# Shaping a nanobody against a pentapeptide repeat protein

The target is a pentapeptide repeat-containing protein from Enterobacterales, or possibly one domain of it. The site considered here spans helices, strands and loops, and mixes hydrophobic with acidic side chains.

Target sequence: MTLHEADLRRANLWGADLSGAYLPDDTFVIMGETYPIMITNGEYLRAGCQHHSVEKWRQFSKEEIVNMDGRKALEFYPRLLDMLDFYLGKGERPDWLNQTAQ

Starting nanobody sequence: EVQLVESGGGVVQPGGSLRLSCAASGFTISNKVMYWYRQAAGIERELIASINRGGDGLYVDSVKGRFTISRDNSENTMYLQMNSLRAEDTGLYYCAKPDGLVLIYTGGRLSARYVWGQGTLVTVSS

Predicted structure:
Amino acid sequence: MTLHEADLRRANLWGADLSGAYLPDDTFVIMGETYPIMITNGEYLRAGCQHHSVEKWRQFSKEEIVNMDGRKALEFYPRLLDMLDFYLGKGERPDWLNQTAQ
Amino acid sequence: EVQLVESGGGVVQPGGSLRLSCAASGFTISNKVMYWYRQAAGIERELIASINRGGDGLYVDSVKGRFTISRDNSENTMYLQMNSLRAEDTGLYYCAKPDGLVLIYTGGRLSARYVWGQGTLVTVSS
């Protein structure tokens, strides 16, 4: 048993046993965040119950994020985008995050 | 067969520079997340740099500002430019490609199965 397989058994994401699974390259599972995070095929990100393309994640409005899980989701969203930038490369952020408030 | 071959190591004085190469075969490095690790004597391999799918380099604090990770897709080769070298940079340097899932823990520790190269030795001494 490799360390990778043992770690997968302990992860137990969304009730799935990932040990022994063959997953595409650029698949990341991030533990210990506010929501369990999985990036698959470098194209999709799941956070908790929300599963969307990376492109869509970069385009959500503030209202859409608040509707996902209120202030908790709103506070986490910049960090989710940081994770996308970190693992997949820098991309756009919604204007409501990049603008200087007056 | 996926293979990685490091080269470019050598002996250099403190303050000097080296450029390491990681030649890949059996896969295309474009748009792949890849890593540089190093291993000092008596210590486990430590992650020092990564390159994400978009080509951005990410670094541990001890090398940030001194080392630059990059790749040349036409040569299928990843590089580590090491500047302002210090004695504590001495060690075996490995490139690595994750094979399948990468698990990431709080604090940045990675757990993954890797394909490794054989390593290239860097010695920084006066």

All structures and outcomes are computed, so each shift in binding is a prediction, not a measurement. Each mutant is made from and compared with the incumbent, the best design so far. Numbering is sequential along each chain, not by an antibody scheme, and residues belong to the nanobody unless assigned to the target.

## The CDR3 loop

The starting design has no reliably modelled binding position, so its contacts are unknown. The first mutant carries R113Q in CDR3 and is predicted to bind worse. It cannot be placed reliably either, leaving the cost of removing this positive charge unexplained.

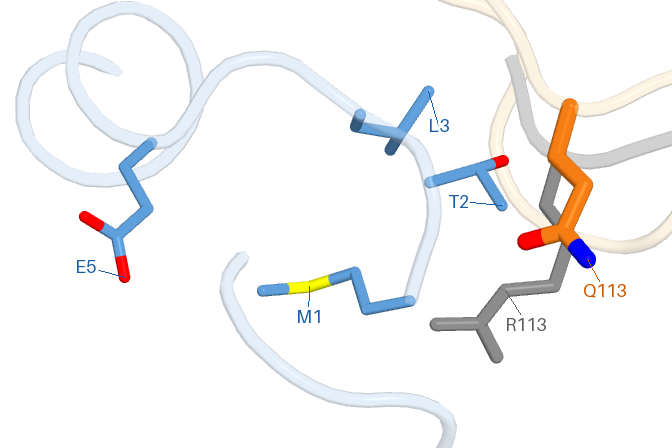
R113Q with target M1, T2, L3 and E5, showing the old side chain in gray, the new in orange and target residues in blue. Only one of the repeated predictions is pictured each time, with dashes for its possible hydrogen bonds; the text follows the consensus of the predictions, so the two can differ.

V102Y exchanges a small, branched side chain, also without known partners, for an aromatic one. The result is a predicted loss. The binding geometry remains uncertain and offers no explanation.

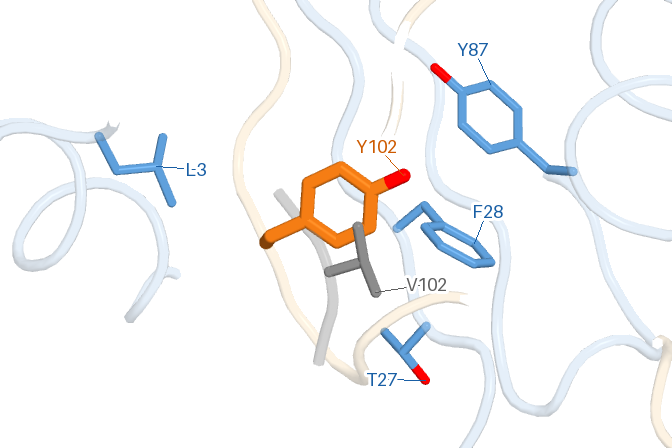
V102Y with target L3, T27, F28 and Y87.

L101P replaces the neighbouring leucine of the starting design with proline. The modelled interface improves greatly, and this mutant becomes the incumbent. The complex is now well defined: P101 makes a backbone hydrogen bond to target H4 and rests against target L8, L23 and T27. Proline restricts backbone rotation, so it may hold CDR3 in a shape that fits this largely hydrophobic patch.

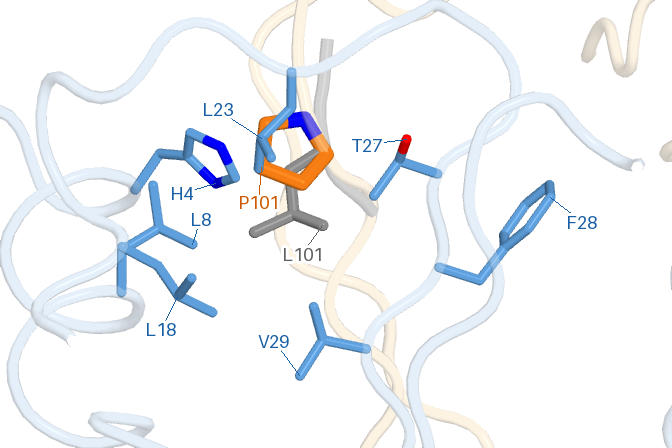
L101P with target H4, L8, L18, L23 and T27 to V29.

A112T enlarges an alanine that only grazes target H4. A large predicted loss follows, and the nanobody no longer has a dependable placement. Threonine's branch may crowd this spot or disturb the loop's conformation.

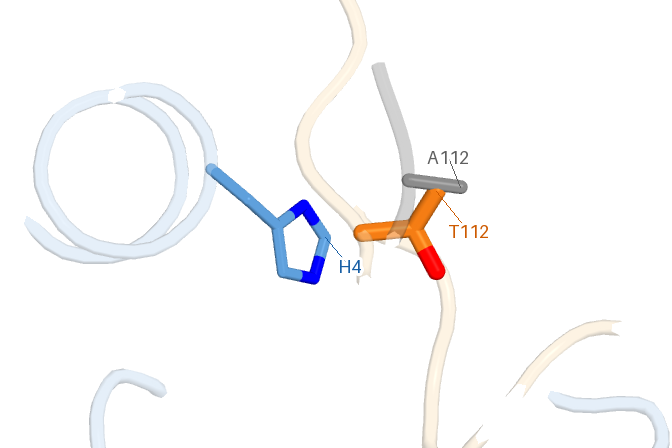
A112T, laid onto the earlier design's pose, beside target H4.

## Contacts across the three CDRs

N52E alters a CDR2 asparagine that hydrogen-bonds to the backbone of target D85 and F86 and lies against target Y87. The change is predicted to weaken binding sharply, and no convincing complex remains. Glutamate is longer and cannot donate hydrogen bonds as the amide does; its charge may also be unwelcome near target D85.

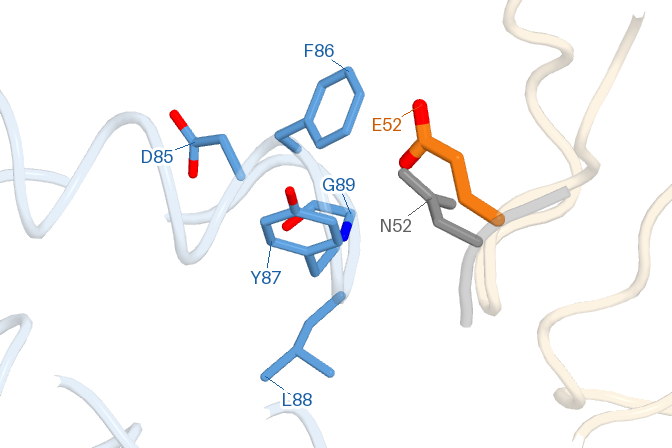
N52E with target D85, F86, Y87, L88 and G89.

T106S removes a methyl group from a CDR3 residue in light contact with target M31 and G32. The modelled interaction gets stronger, and the change is carried forward. Serine brushes the same residues, while R113 stops packing against target H4, so the contacts do not explain the gain.

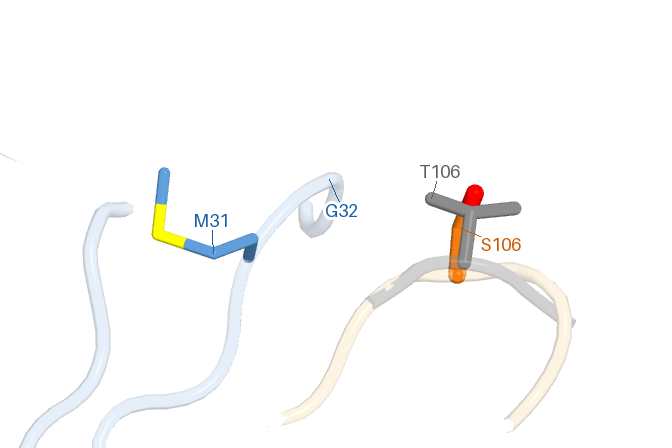
T106S beside target M31 and G32.

L103Y replaces a CDR3 leucine that sits against target D7, V29 and M31. This mutant is predicted to bind worse. Tyrosine keeps target V29 and M31 and reaches target L8 and A11, but leaves target D7. P101 and S111 lose their backbone hydrogen bonds to target H4, and P101 parts from target L8. The longer side chain may gain its reach by displacing the loop.

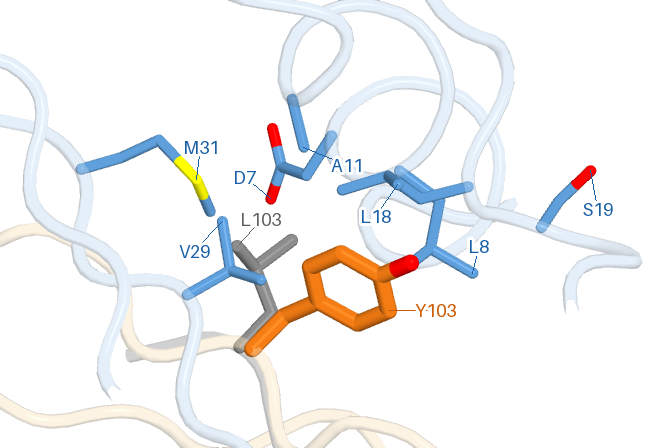
L103Y with target D7, L8, A11, V29 and M31.

In CDR1, V33F changes a valine that makes a backbone hydrogen bond to target D26 and touches target F28. The modelled interface deteriorates markedly. Phenylalanine meets target F28 and Y87, but the hydrogen bond disappears, as does the contact of K32 with target D25. The ring probably pushes CDR1 away from this acidic loop.

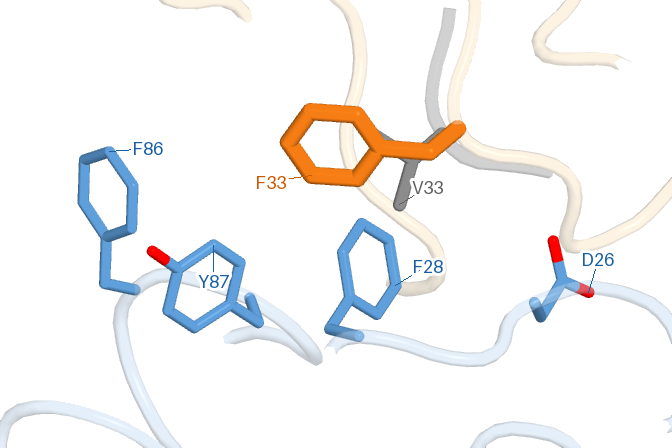
V33F with target D26, F28, F86 and Y87.

R53Y replaces a CDR2 arginine that forms salt bridges with target D26 and E43, lies against target G42 and L88, and shares a backbone hydrogen bond with target Y87. The predicted loss is large, with no reliable binding position. A neutral, rigid ring presumably cannot replace a long, positive side chain between acidic partners.

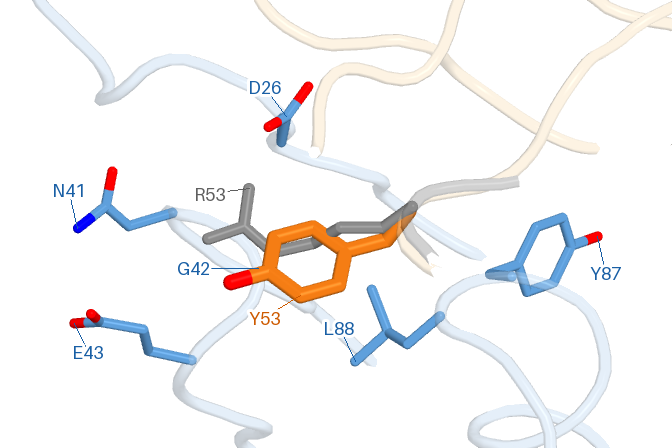
R53Y with target D26, N41, G42, E43, Y87 and L88.

## CDR3 and CDR2 along the target's strand and helices

L103F returns to the leucine that contacts target D7, V29 and M31. Predicted binding is about the same, and the incumbent stays. Phenylalanine packs against target D7, L8, A11 and V29. Y105 gains packing and a hydrogen bond with target D7, and R113 regains target H4, while P101 and S111 lose their hydrogen bonds to that histidine. Gains and losses seem to cancel. Unlike tyrosine, this ring has no hydroxyl to accommodate and keeps target D7, which may explain why it is tolerated.

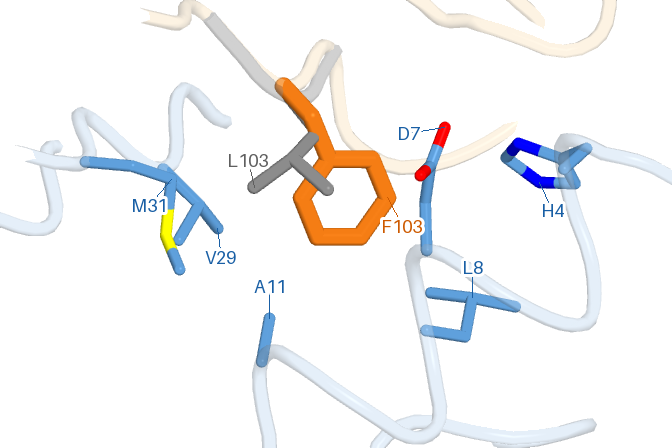
L103F with target H4, D7, L8, A11, V29 and M31.

The next mutant combines G100Q, at a glycine that just reaches target T27, with L103Y, at the leucine against target D7, V29 and M31. It is predicted to bind far worse and cannot be positioned with confidence. L103Y alone costs less, suggesting that glutamine adds to the damage.

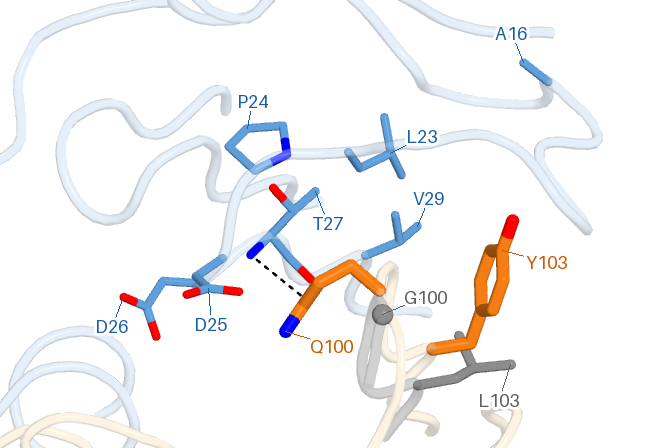
G100Q and L103Y with target A16, L23 to T27, and V29.

G100S alone puts a smaller side chain at the same glycine beside target T27. The modelled interaction gets much weaker, again without a well-defined complex. Since even serine is costly, the loop may need glycine's small size or unusual backbone freedom.

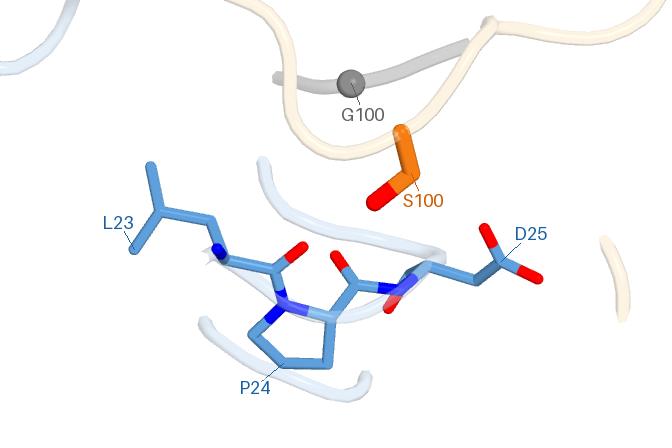
G100S, laid onto the earlier design's pose, with target L23, P24 and D25.

L58Y and L103F together make aromatic residues of the CDR2 leucine on target F86 and the CDR3 leucine on target D7, V29 and M31. Predicted binding is essentially unchanged, and neither change is kept. Y58 still meets target F86. F103 retains leucine's partners and adds target H4, L8 and A11, but P101 and S111 lose their hydrogen bonds to target H4. Wider packing again appears to be traded for polar contacts.

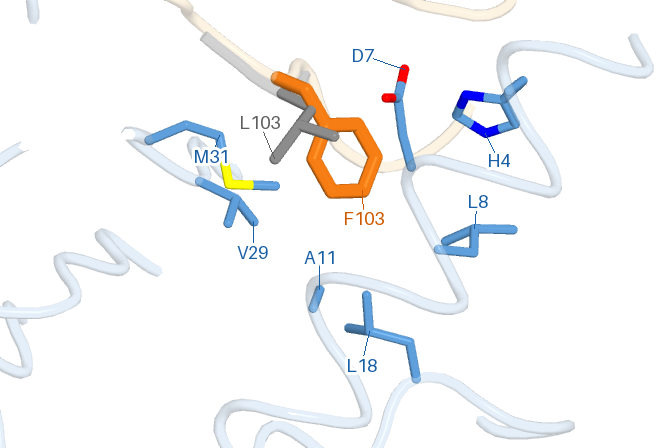
L103F with target H4, D7, L8, A11, L18, V29 and M31.

G54I is paired with I104F. G54 shares a backbone hydrogen bond with target L88, while I104 bonds backbone to backbone with target V29 and M31 and packs against target F28, I30 and Y87. The modelled interface deteriorates severely, leaving no trustworthy placement. Added bulk could disrupt either backbone pairing, but this mutant cannot separate the effects.

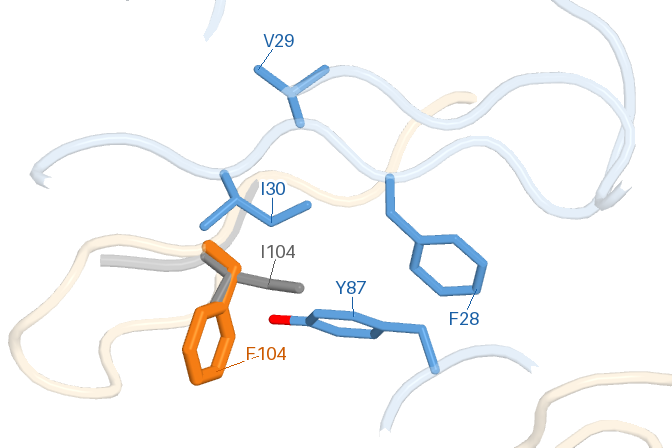
I104F with target F28, V29, I30 and Y87.

L58I with I104V reshapes the leucine on target F86 and shortens the isoleucine on target F28, I30 and Y87. The pair brings a predicted gain, and both changes enter the incumbent. I58 stays on target F86. V104 gives up target F28 but keeps its other packing and its backbone bonds, and V33 now also packs against target D26. Compact, beta-branched residues may let the surfaces settle closer, though neither change can be credited alone.

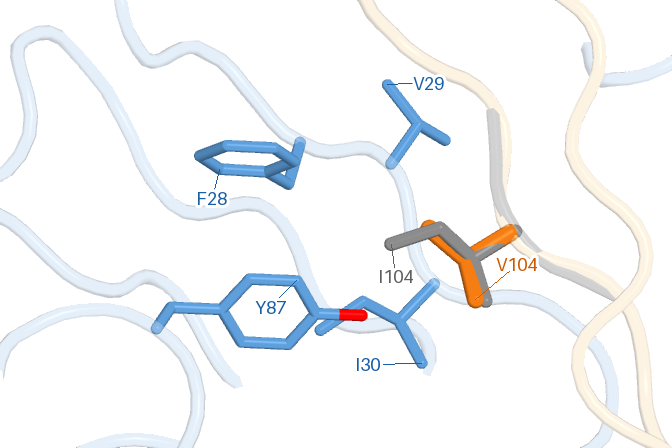
I104V with target F28, V29, I30 and Y87.

## Around the target's loops

N31Y places an aromatic ring at a CDR1 position that only skims target D26. It is predicted to weaken binding. Tyrosine's contact is just as marginal, while packing is lost between V33 and target D26 and between L103 and target A11. The ring may shift the nanobody without adding a useful contact.

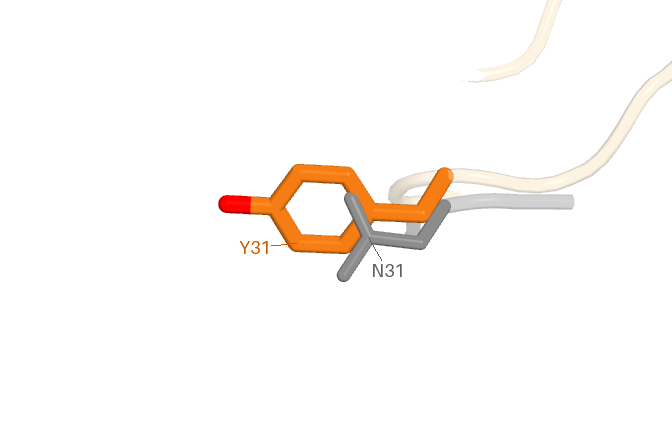
N31Y, with no target residue close enough to be drawn.

G54H changes only the glycine whose backbone bonds to target L88. The mutant is predicted to bind far worse, and its orientation becomes uncertain. Together with the mutant containing G54I, this suggests that the close backbone approach leaves little room for a bulky side chain.

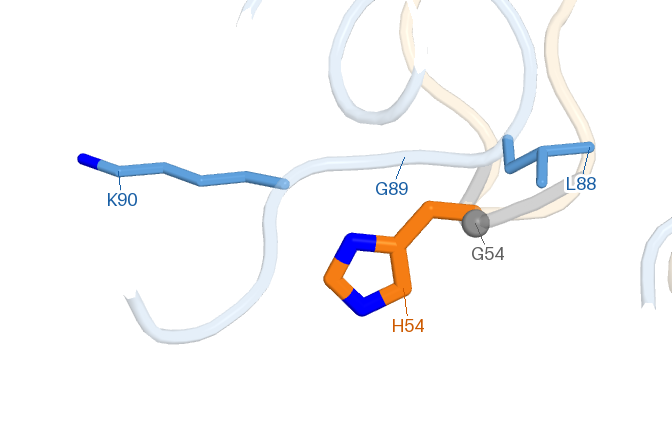
G54H with target L88, G89 and K90.

K97D reverses the charge of a CDR3 lysine that forms a salt bridge with target D25. The outcome is a large predicted loss, with no dependable complex. Attraction has probably given way to repulsion between carboxylates.

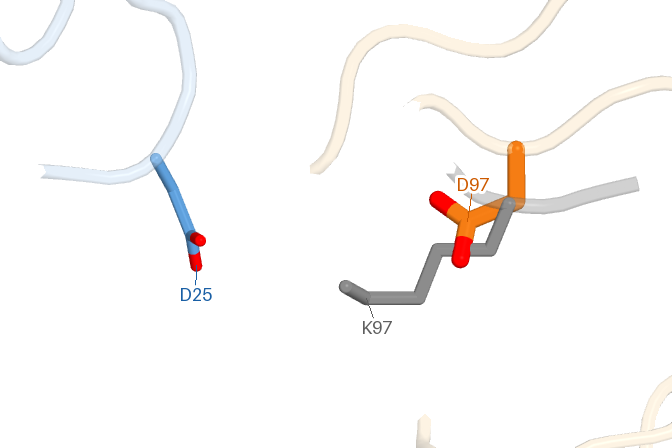
K97D beside target D25.

## The interface as a whole

The highest-ranked design carries L58I, L101P, I104V and T106S. Its interface is confidently modelled, and it is predicted to bind far better than the start.

Final sequence: EVQLVESGGGVVQPGGSLRLSCAASGFTISNKVMYWYRQAAGIERELIASINRGGDGIYVDSVKGRFTISRDNSENTMYLQMNSLRAEDTGLYYCAKPDGPVLVYSGGRLSARYVWGQGTLVTVSS

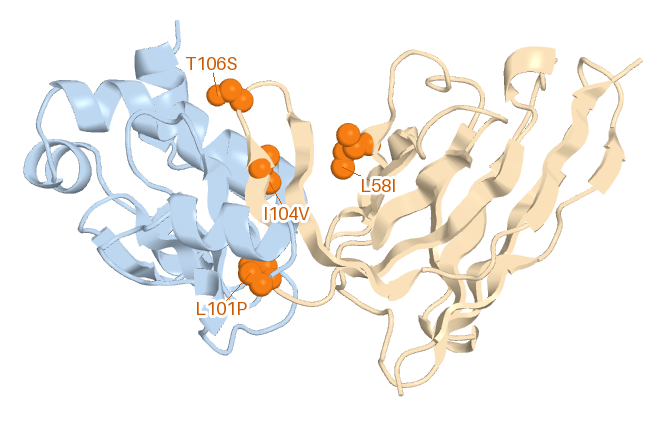
The whole final complex, with the target pale blue, the nanobody pale orange and side chains that differ from the start as orange spheres.

The predictions favor a CDR3 that pairs with the target's strand, using the backbones of V102 and V104 to bond with target T27, V29 and M31. Proline at 101 gives the largest predicted gain and, with S111 and A112, hydrogen-bonds to target H4. Position 103 suits a hydrophobic side chain, with leucine and phenylalanine about equal and tyrosine worse. Serine is preferred to threonine at 106, and I58 and V104 are favored as a pair.

The target's acidic loop calls for positive partners: K97 for target D25 and R53 for target D26. Beside them, the models favor a compact valine at 33 and, against the backbone of target D85 to L88, a hydrogen-bond donor at 52 and glycine at 54. They disfavor negative charge at 52 or 97, the aromatic replacements tried at 31, 33, 53 and 102, and added bulk at G54, G100 or A112, even where the existing residue hardly meets the target.